# Fitting a minibinder to a RES domain-containing protein

A phenylalanine on a surface loop is the landmark of this site on a RES domain-containing protein from Eubacteriales. Neighbouring loops and strands add tyrosines, charged side chains and exposed backbone. The starting design is a 64-residue minibinder with three helices.

Target sequence: MIGTNEAYLYHGSPVKTQVLKPNQAVDTAFKEGCQLAVYATSNKNMAICFALGCIPDDENYERTMMPEYGDKMVFKNCHPNYGGKGYLYCLDKNKFVHAMGSQWVCYEEVIPEEVIEINVDDYLDLCIIERE

Starting binder sequence: SMELFLKSLRRKLKEQGARTKEEAIEVGQAAIFQMFGSPNNVSPEAMAQIVAFMEDFLEEVRAQ

Predicted complex (target, then binder):
């Protein structure tokens, strides 16, 4: 079912790049159990939300996906990068292995099949903004 | 800002009762995904700050 009609996985970032590299995860600095990977998701809306950025308003910020509300991202005490740009990277699914849920990983550099520049303000309908 | 991220990370490490390297890594990775979407979106300088912060946290826990 997943991917039968889609050739792509997605990676969202507020930063533009030519190549997605298996950057060091936090655990890499501890030398063991490290898993350097390129992370991708089958959930396009999640990737778009990550491309919108996250700007904390205070130290109690939280950002989480709420699947019961149609794959919208909840920004608690934080907000997307209003007026800014983000990048949706369309990636060849065949280069990835499934990890967990919608998360997929590739242990090598990935050149995107397509890079879509998005305006943050065009996707605010995917965001729920909450204040405490 | 990195200051707010690190304050939030410290709160989460304490709330989860992280005491081992493996436990701190799990909390740190979740925090990175929450703010940045993925480790791939974190600069090397920011990652070094996060790692150093987590190492300091674990030393504080072991000193108790």
């Amino acid at each position: 079912m997943i991917g039968t009609n889609e050739a792509y996985l997605y990676h969202g970032s507020p930063v533009k790049t030519q190549v997605l590299k298996p950057n060091q995860a936090v655990d890499t600095a501890f030398k063991e159990g490290c898993q350097l990977a390129v992370y991708a998701t089958s959930n396009k809306n999640m990737a778009i939300c990550f491309a919108l950025g996250c700007i904390p308003d205070d130290e109690n910020y939280e950002r989480t996906m709420m699947p019961e509300y149609g794959d919208k991202m909840v920004f608690k005490n934080c907000h997307p990068n209003y007026g800014g740009k983000g990048y949706l990277y369309c990636l060849d699914k065949n280069k990835f292995v499934h990890a967990m849920g919608s998360q997929w990983v590739c242990y090598e550099e990935v050149i995107p099949e397509e890079v879509i520049e998005i305006n943050v303000d065009d996707y605010l309908d995917l965001c729920i903004i909450e204040r405490e | 800002s990195m200051e707010l991220f690190l304050k939030s990370l410290r709160r989460k490490l304490k709330e989860q009762g992280a005491r081992t390297k493996e436990e701190a890594i799990e909390v740190g990775q979740a925090a990175i995904f929450q703010m940045f979407g993925s480790p791939n979106n974190v600069s090397p300088e920011a990652m070094a700050q996060i790692v150093a912060f987590m190492e300091d946290f674990l030393e504080e826990v072991r000193a108790q």

Every structure and every effect on binding described here is predicted by computation, not measured.

At the start, binder helix 1 lies along the target loop from P56 to Y61, while helices 2 and 3 meet the landmark, target F30. The binder loop between those two helices reaches target H11, S13 and Y39. Each mutant is made from the best binder so far, called the working design, and compared with it.

## 1. S8→N

Q: What happens when S8→N puts a longer polar side chain on binder helix 1?

A: Predicted binding is improved. Serine simply rests against target E59 and Y61, whereas asparagine also hydrogen-bonds to their backbone. The amide probably reaches groups that the short hydroxyl cannot. N8 enters the working design.

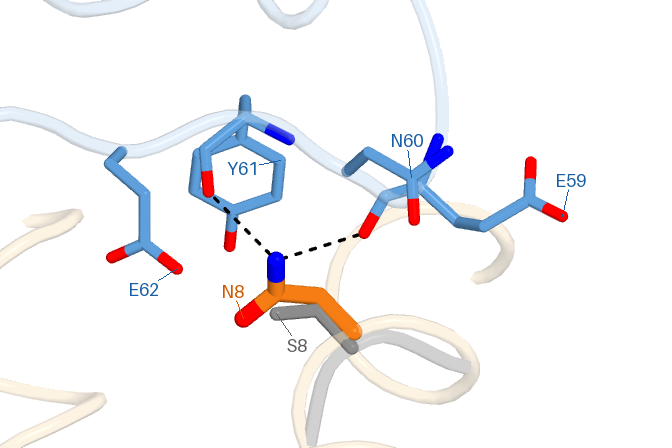
S8→N beside target E59, N60, Y61 and E62, with the old side chain gray, the new one orange and target residues blue. Each close-up shows one of several predicted models, with close polar atoms joined by dashes; the discussion ignores those that don't recur across predictions.

## 2. M35→L

Q: On binder helix 2, M35→L trades a flexible hydrophobic side chain for a branched one. Does it matter?

A: Predicted binding is essentially unchanged. Like methionine, leucine sits against target C54, P56 and Y61, and its backbone hydrogen-bonds to target R63. Either seems to fill this nonpolar patch adequately. The working design keeps M35.

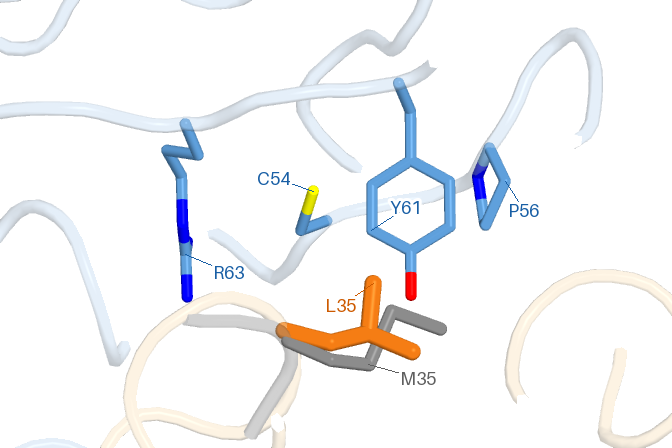
M35→L among target C54, P56, Y61 and R63.

## 3. I25→Y, Q29→F and M35→L

Q: What if helix 2 takes two aromatic rings, I25→Y and Q29→F, together with M35→L?

A: This mutant is expected to be a stronger binder. Binder Q29 only grazes target G33 and C34, but phenylalanine settles against both and reaches target V26. Binder Y25 keeps isoleucine's contact with target F30, though not with G33, and L35 preserves methionine's contacts. Since M35→L alone is neutral, the gain probably comes from one or both rings. All three changes join the working design.

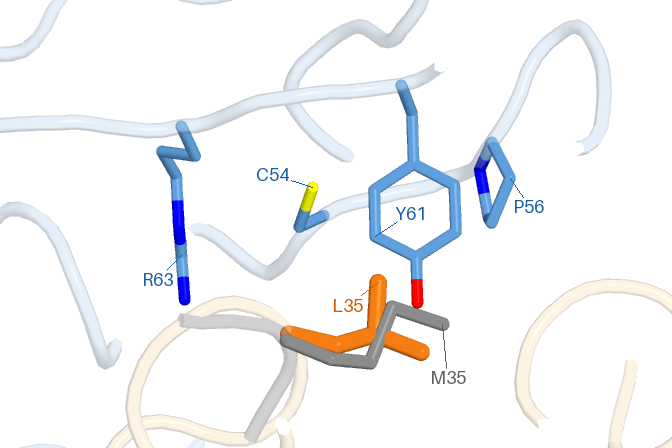
M35→L, one of this mutant's changes, with target C54, P56, Y61 and R63.

## 4. F29→L, L35→V and F36→Y

Q: How does helix 2 fare with two smaller side chains, F29→L and L35→V, and an added hydroxyl, F36→Y?

A: Predicted binding is greatly reduced. Binder position 29 loses target V26, and position 35 loses target P56. Either ring at 36 only brushes target R63. Poorer hydrophobic filling is a plausible cause, though no single change can be blamed.

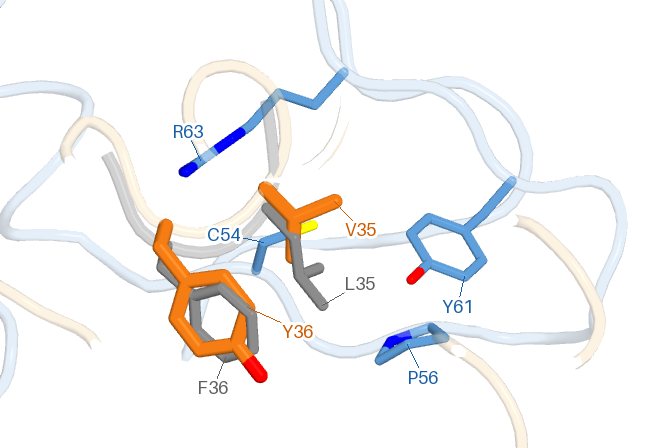
L35→V and F36→Y near target C54, P56, Y61 and R63.

## 5. F29→Q

Q: What does F29→Q, which restores the starting glutamine, do by itself?

A: The mutant is expected to be a weaker binder. Glutamine touches target G33 and C34 and even hydrogen-bonds to the G33 backbone, but it loses target V26. This isolates binder F29 as a contributor, and suggests that its broad nonpolar face is worth more here than the hydrogen bond.

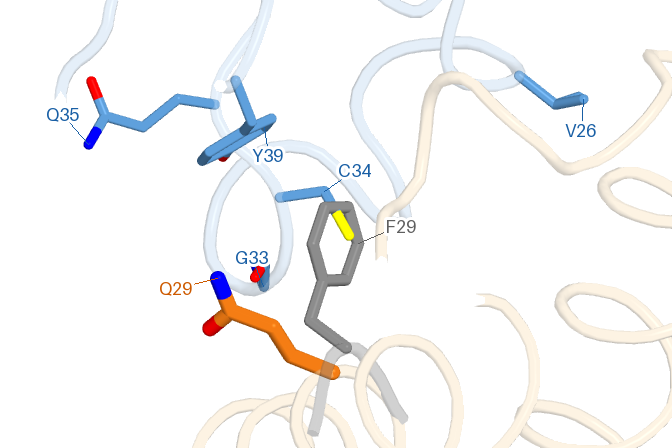
F29→Q with target V26, G33, C34, Q35 and Y39.

## 6. Y25→F

Q: Y25→F removes just a hydroxyl from helix 2. What follows?

A: Predicted binding is reduced. Both rings lean on target F30, so the direct contact does not explain the difference. Elsewhere, binder K21 and E22 lose target F30, and binder F29 exchanges target V26 for Y39. Tyrosine may therefore influence how the helix sits.

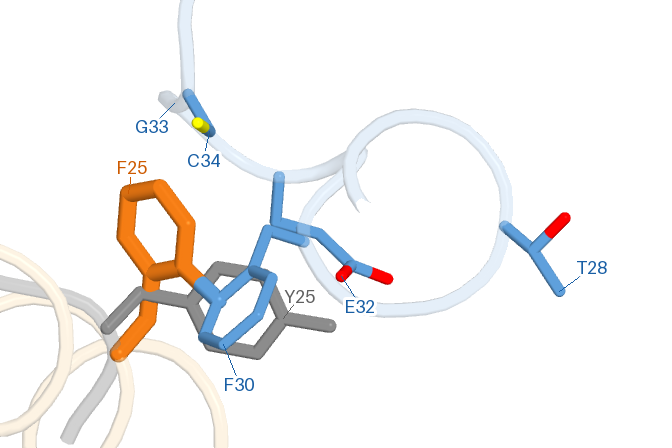
Y25→F beside target T28, F30, E32, G33 and C34.

## 7. K7→Y

Q: What comes of K7→Y, which replaces a positive charge on helix 1 with a ring?

A: This is expected to be a much weaker binder. Lysine lies against target E59, whereas the mutant cannot be placed reliably on the target. A flexible, positive side chain may suit this acidic loop, but there are no trustworthy new contacts to confirm it.

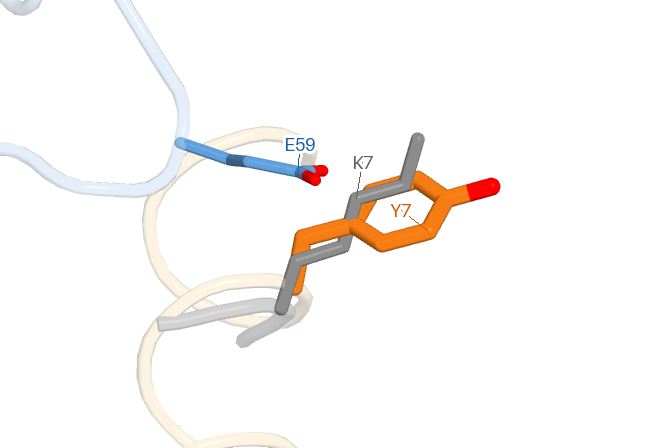
K7→Y next to target E59.

## 8. Y25→I, F29→Q and F33→W

Q: Suppose Y25→I and F29→Q restore two starting residues while F33→W enlarges a ring on the same helix. What is the net effect?

A: Predicted binding is reduced. Binder I25 still meets target F30, and W33 meets target Y39 as phenylalanine does. Binder Q29, however, has no lasting hold on target V26, G33 or C34. The loss agrees with mutant 5, leaving tryptophan's own effect unknown.

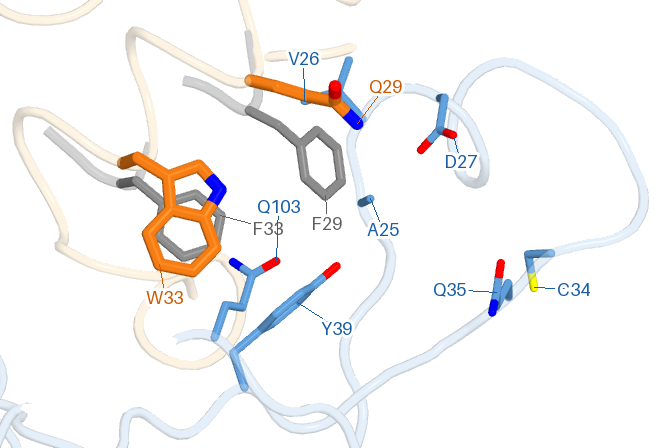
F29→Q and F33→W with target residues including V26, C34, Y39 and Q103.

## 9. L4→F, E22→A and F33→Y

Q: How does L4→F on helix 1 combine with E22→A and F33→Y on helix 2?

A: Predicted binding is sharply reduced. Binder F4 adds target D57 to leucine's contacts with P56, D58 and E59. Binder Y33 trades contact with target Y39 for a hydrogen bond to target Q103. Meanwhile, binder A22 and K21 lose target F30, and binder F29 loses target V26. The new contacts apparently fail to repay the lost packing, although the changes cannot be judged separately.

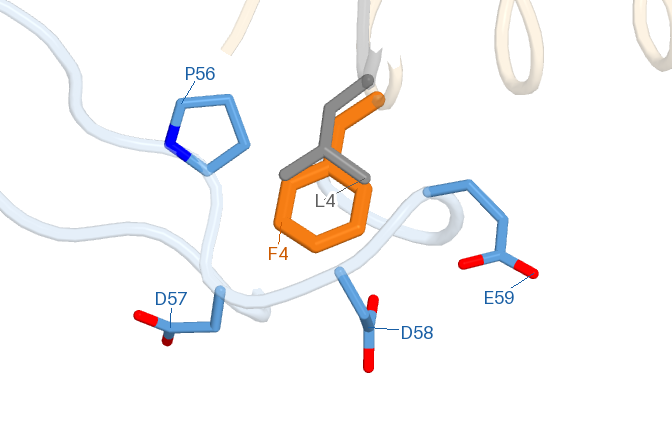
L4→F along target P56, D57, D58 and E59.

## 10. K7→L, F33→L and N41→L

Q: What if leucine goes into helix 1, helix 2 and the following loop, through K7→L, F33→L and N41→L?

A: A far weaker binder is expected, and no dependable complex emerges. In the working design, K7 touches target E59, F33 touches target Y39, and N41 hydrogen-bonds to target H11, S13 and the G12 backbone. A leucine side chain cannot make those bonds, but any of the three changes could contribute.

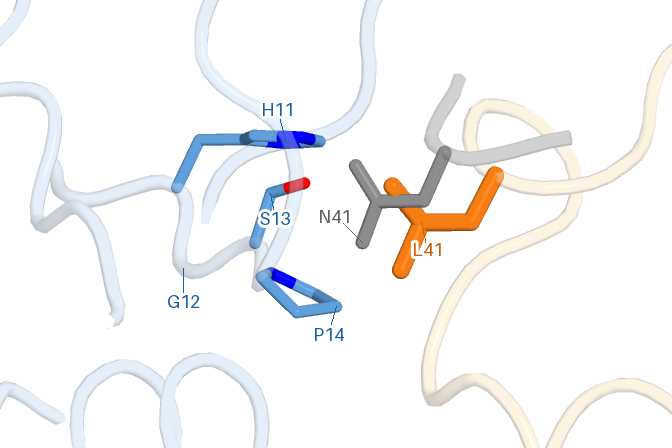
N41→L beside target H11, G12, S13 and P14.

## 11. Q34→W, L35→Y and V42→H

Q: Q34→W and L35→Y add rings near the end of helix 2, and V42→H adds one in the loop. How does the design respond?

A: Predicted binding is greatly reduced, and the mutant's placement is uncertain. In the working design, Q34 and L35 fit against the target with their backbones hydrogen-bonded to its R63, while the V42 backbone bonds to target N23. Bulkier residues might crowd these close approaches.

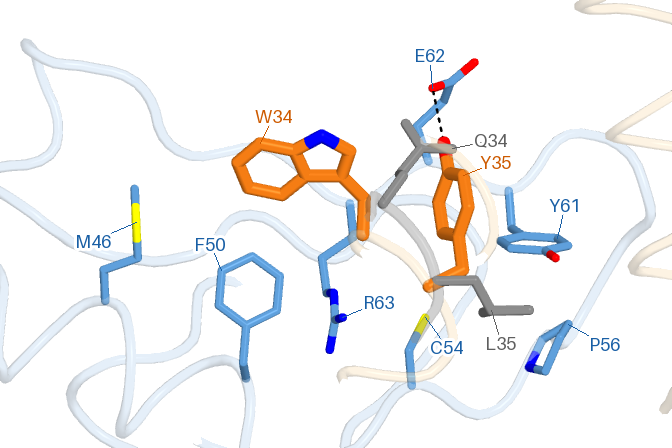
Q34→W and L35→Y with target residues including C54, P56, Y61, E62 and R63.

## 12. Q34→D

Q: What does a shorter, acidic side chain, Q34→D, do on helix 2?

A: It is expected to make a weaker binder. Aspartate keeps the backbone link to target R63 and adds a hydrogen bond to that residue's backbone. However, it loses glutamine's packing against target E62 and R63 and its hydrogen bond to E62. Either the shorter reach or the new charge could be responsible.

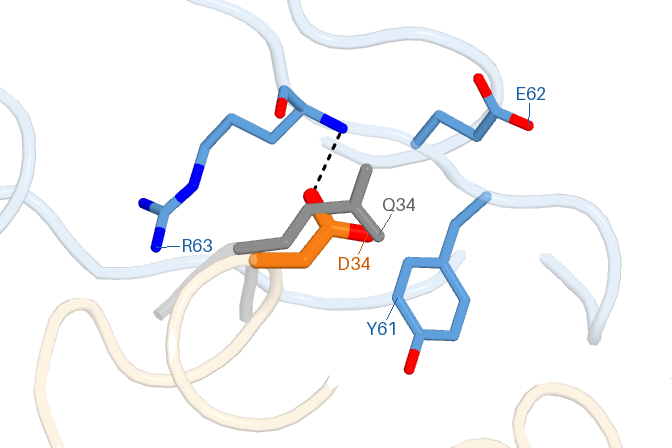
Q34→D beside target Y61, E62 and R63.

## 13. G37→L

Q: Just past helix 2, G37→L gives a loop glycine a hydrophobic side chain. With what result?

A: Predicted binding is much reduced. Glycine only skims target F50 and R63, and the leucine mutant has no reliable bound arrangement. Glycine fits tight spaces and allows backbone angles that other residues resist, and either property may matter here.

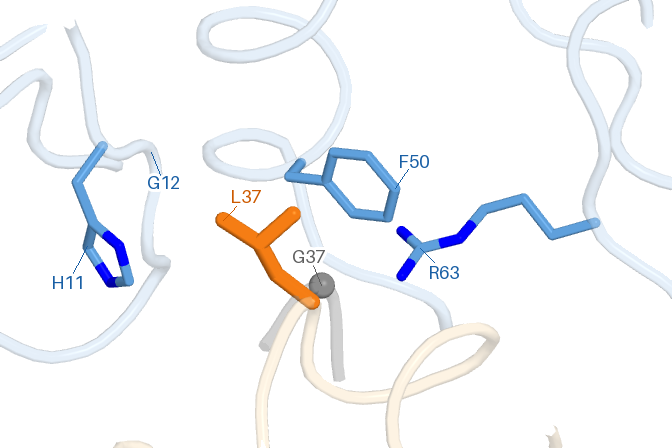
G37→L near target H11, G12, F50 and R63.

## 14. F29→I

Q: F29→I keeps this helix 2 position hydrophobic but alters its shape. How does it compare?

A: The mutant is expected to be a weaker binder. Isoleucine retains target C34 and picks up target F30, but loses V26 and G33. Leucine and glutamine also miss target V26, which suggests that the ring's reach matters beyond hydrophobicity alone.

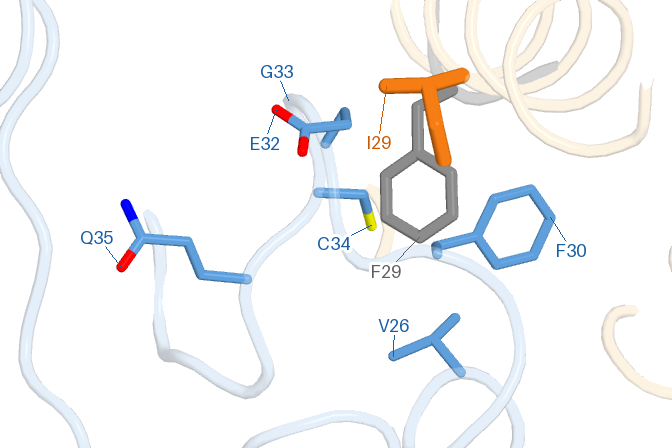
F29→I with target residues including V26, F30, G33 and C34.

## 15. K21→M, E26→L and G37→F

Q: What happens when K21→M and E26→L remove charges from helix 2 and G37→F adds a ring to the loop?

A: Predicted binding is severely reduced, with no trustworthy placement of the mutant. In the working design, K21 touches target F30, E26 touches target K31, and G37 lies near target F50 and R63. Mutant 13 makes the loss of glycine a likely cause, without clearing the other changes.

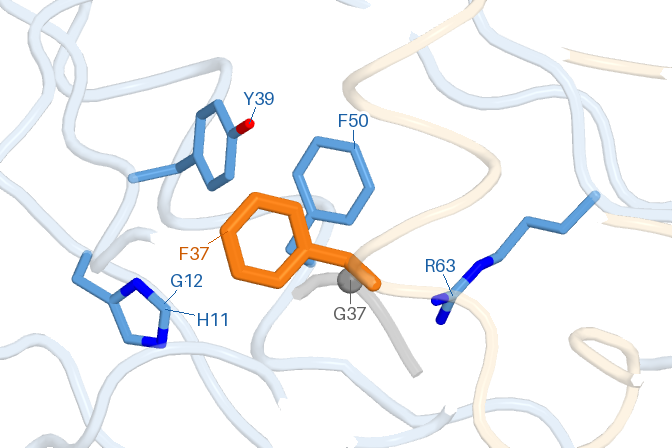
G37→F near target H11, G12, Y39, F50 and R63.

## 16. Q34→E

Q: Q34→E introduces a negative charge while keeping glutamine's length. What is the effect?

A: Predicted binding is about the same. Glutamate keeps the packing against target E62 and R63 and the backbone bond to R63. The hydrogen bond to target E62 disappears, as do that residue's salt bridges with binder R11 and K12, at little apparent cost. Aspartate's problem is thus probably length more than charge. The working design keeps Q34.

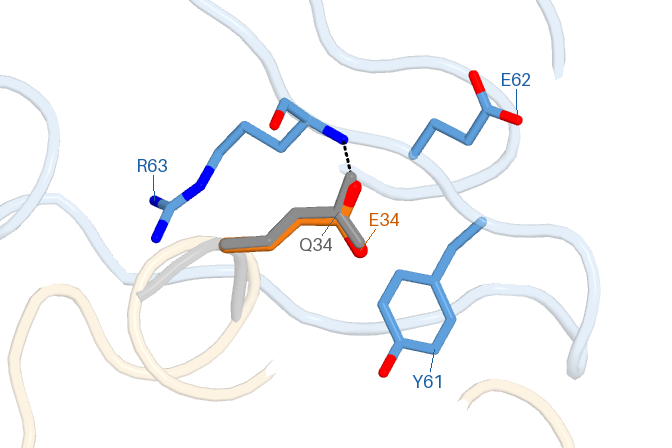
Q34→E beside target Y61, E62 and R63.

## 17. N8→R

Q: What does N8→R do by placing a long, positive side chain on helix 1, facing the target's acidic residues?

A: The result is expected to be a much weaker binder. Arginine keeps the contacts with target Y61 and forms a salt bridge with target E62, but gives up asparagine's bond to the E59 backbone. Binder R11 switches from target E62 to that backbone, and binder K21 and E22 lose target F30. The compact amide seems to fit this loop better, though the contacts do not fully explain so large a drop.

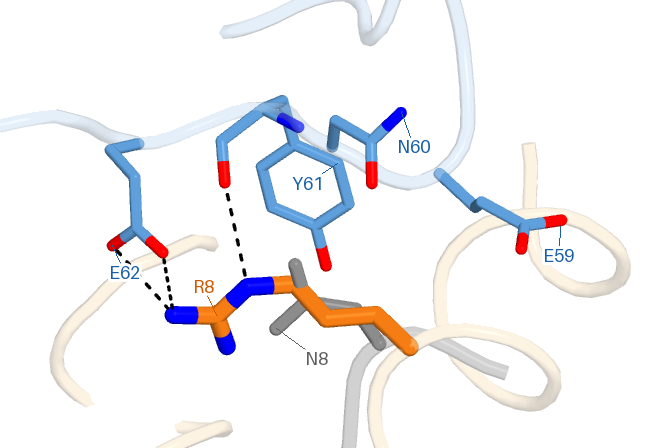
N8→R with target E59, N60, Y61 and E62.

## The final design and what the target favors

The best design overall is mutant 3, which carries S8→N, I25→Y, Q29→F and M35→L. It is expected to be a much stronger binder than the starting design, and its interface is modelled with confidence.

Final binder sequence: SMELFLKNLRRKLKEQGARTKEEAYEVGFAAIFQLFGSPNNVSPEAMAQIVAFMEDFLEEVRAQ

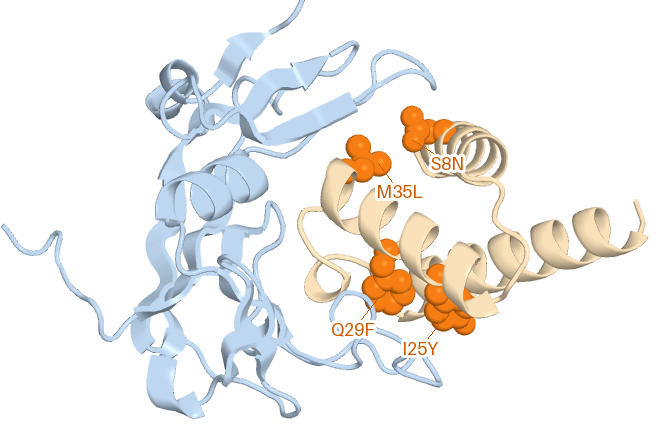
The whole final complex, with the target pale blue, the binder pale orange and side chains that differ from the start as orange spheres.

Along the target's acidic loop, the predictions favor asparagine at binder position 8, bonding to the backbone of target E59 and Y61, with lysine beside it at 7. On helix 2 they favor tyrosine at 25 against target F30, and phenylalanine at 29 spanning target V26, G33 and C34. Position 34 does best with the length of glutamine or glutamate, and 35 accepts leucine or methionine against target C54, P56 and Y61.

Binder F33 against target Y39 and the hydrogen-bonding loop residues N40 and N41 also carry the modelled interface, although none is tested alone. The predictions argue against bulk in place of binder G37, tyrosine at 7, arginine at 8, phenylalanine at 25, and smaller side chains at 29 or 34. On this surface, they favor preserving a close fit over gaining a hydrogen bond or salt bridge at its expense.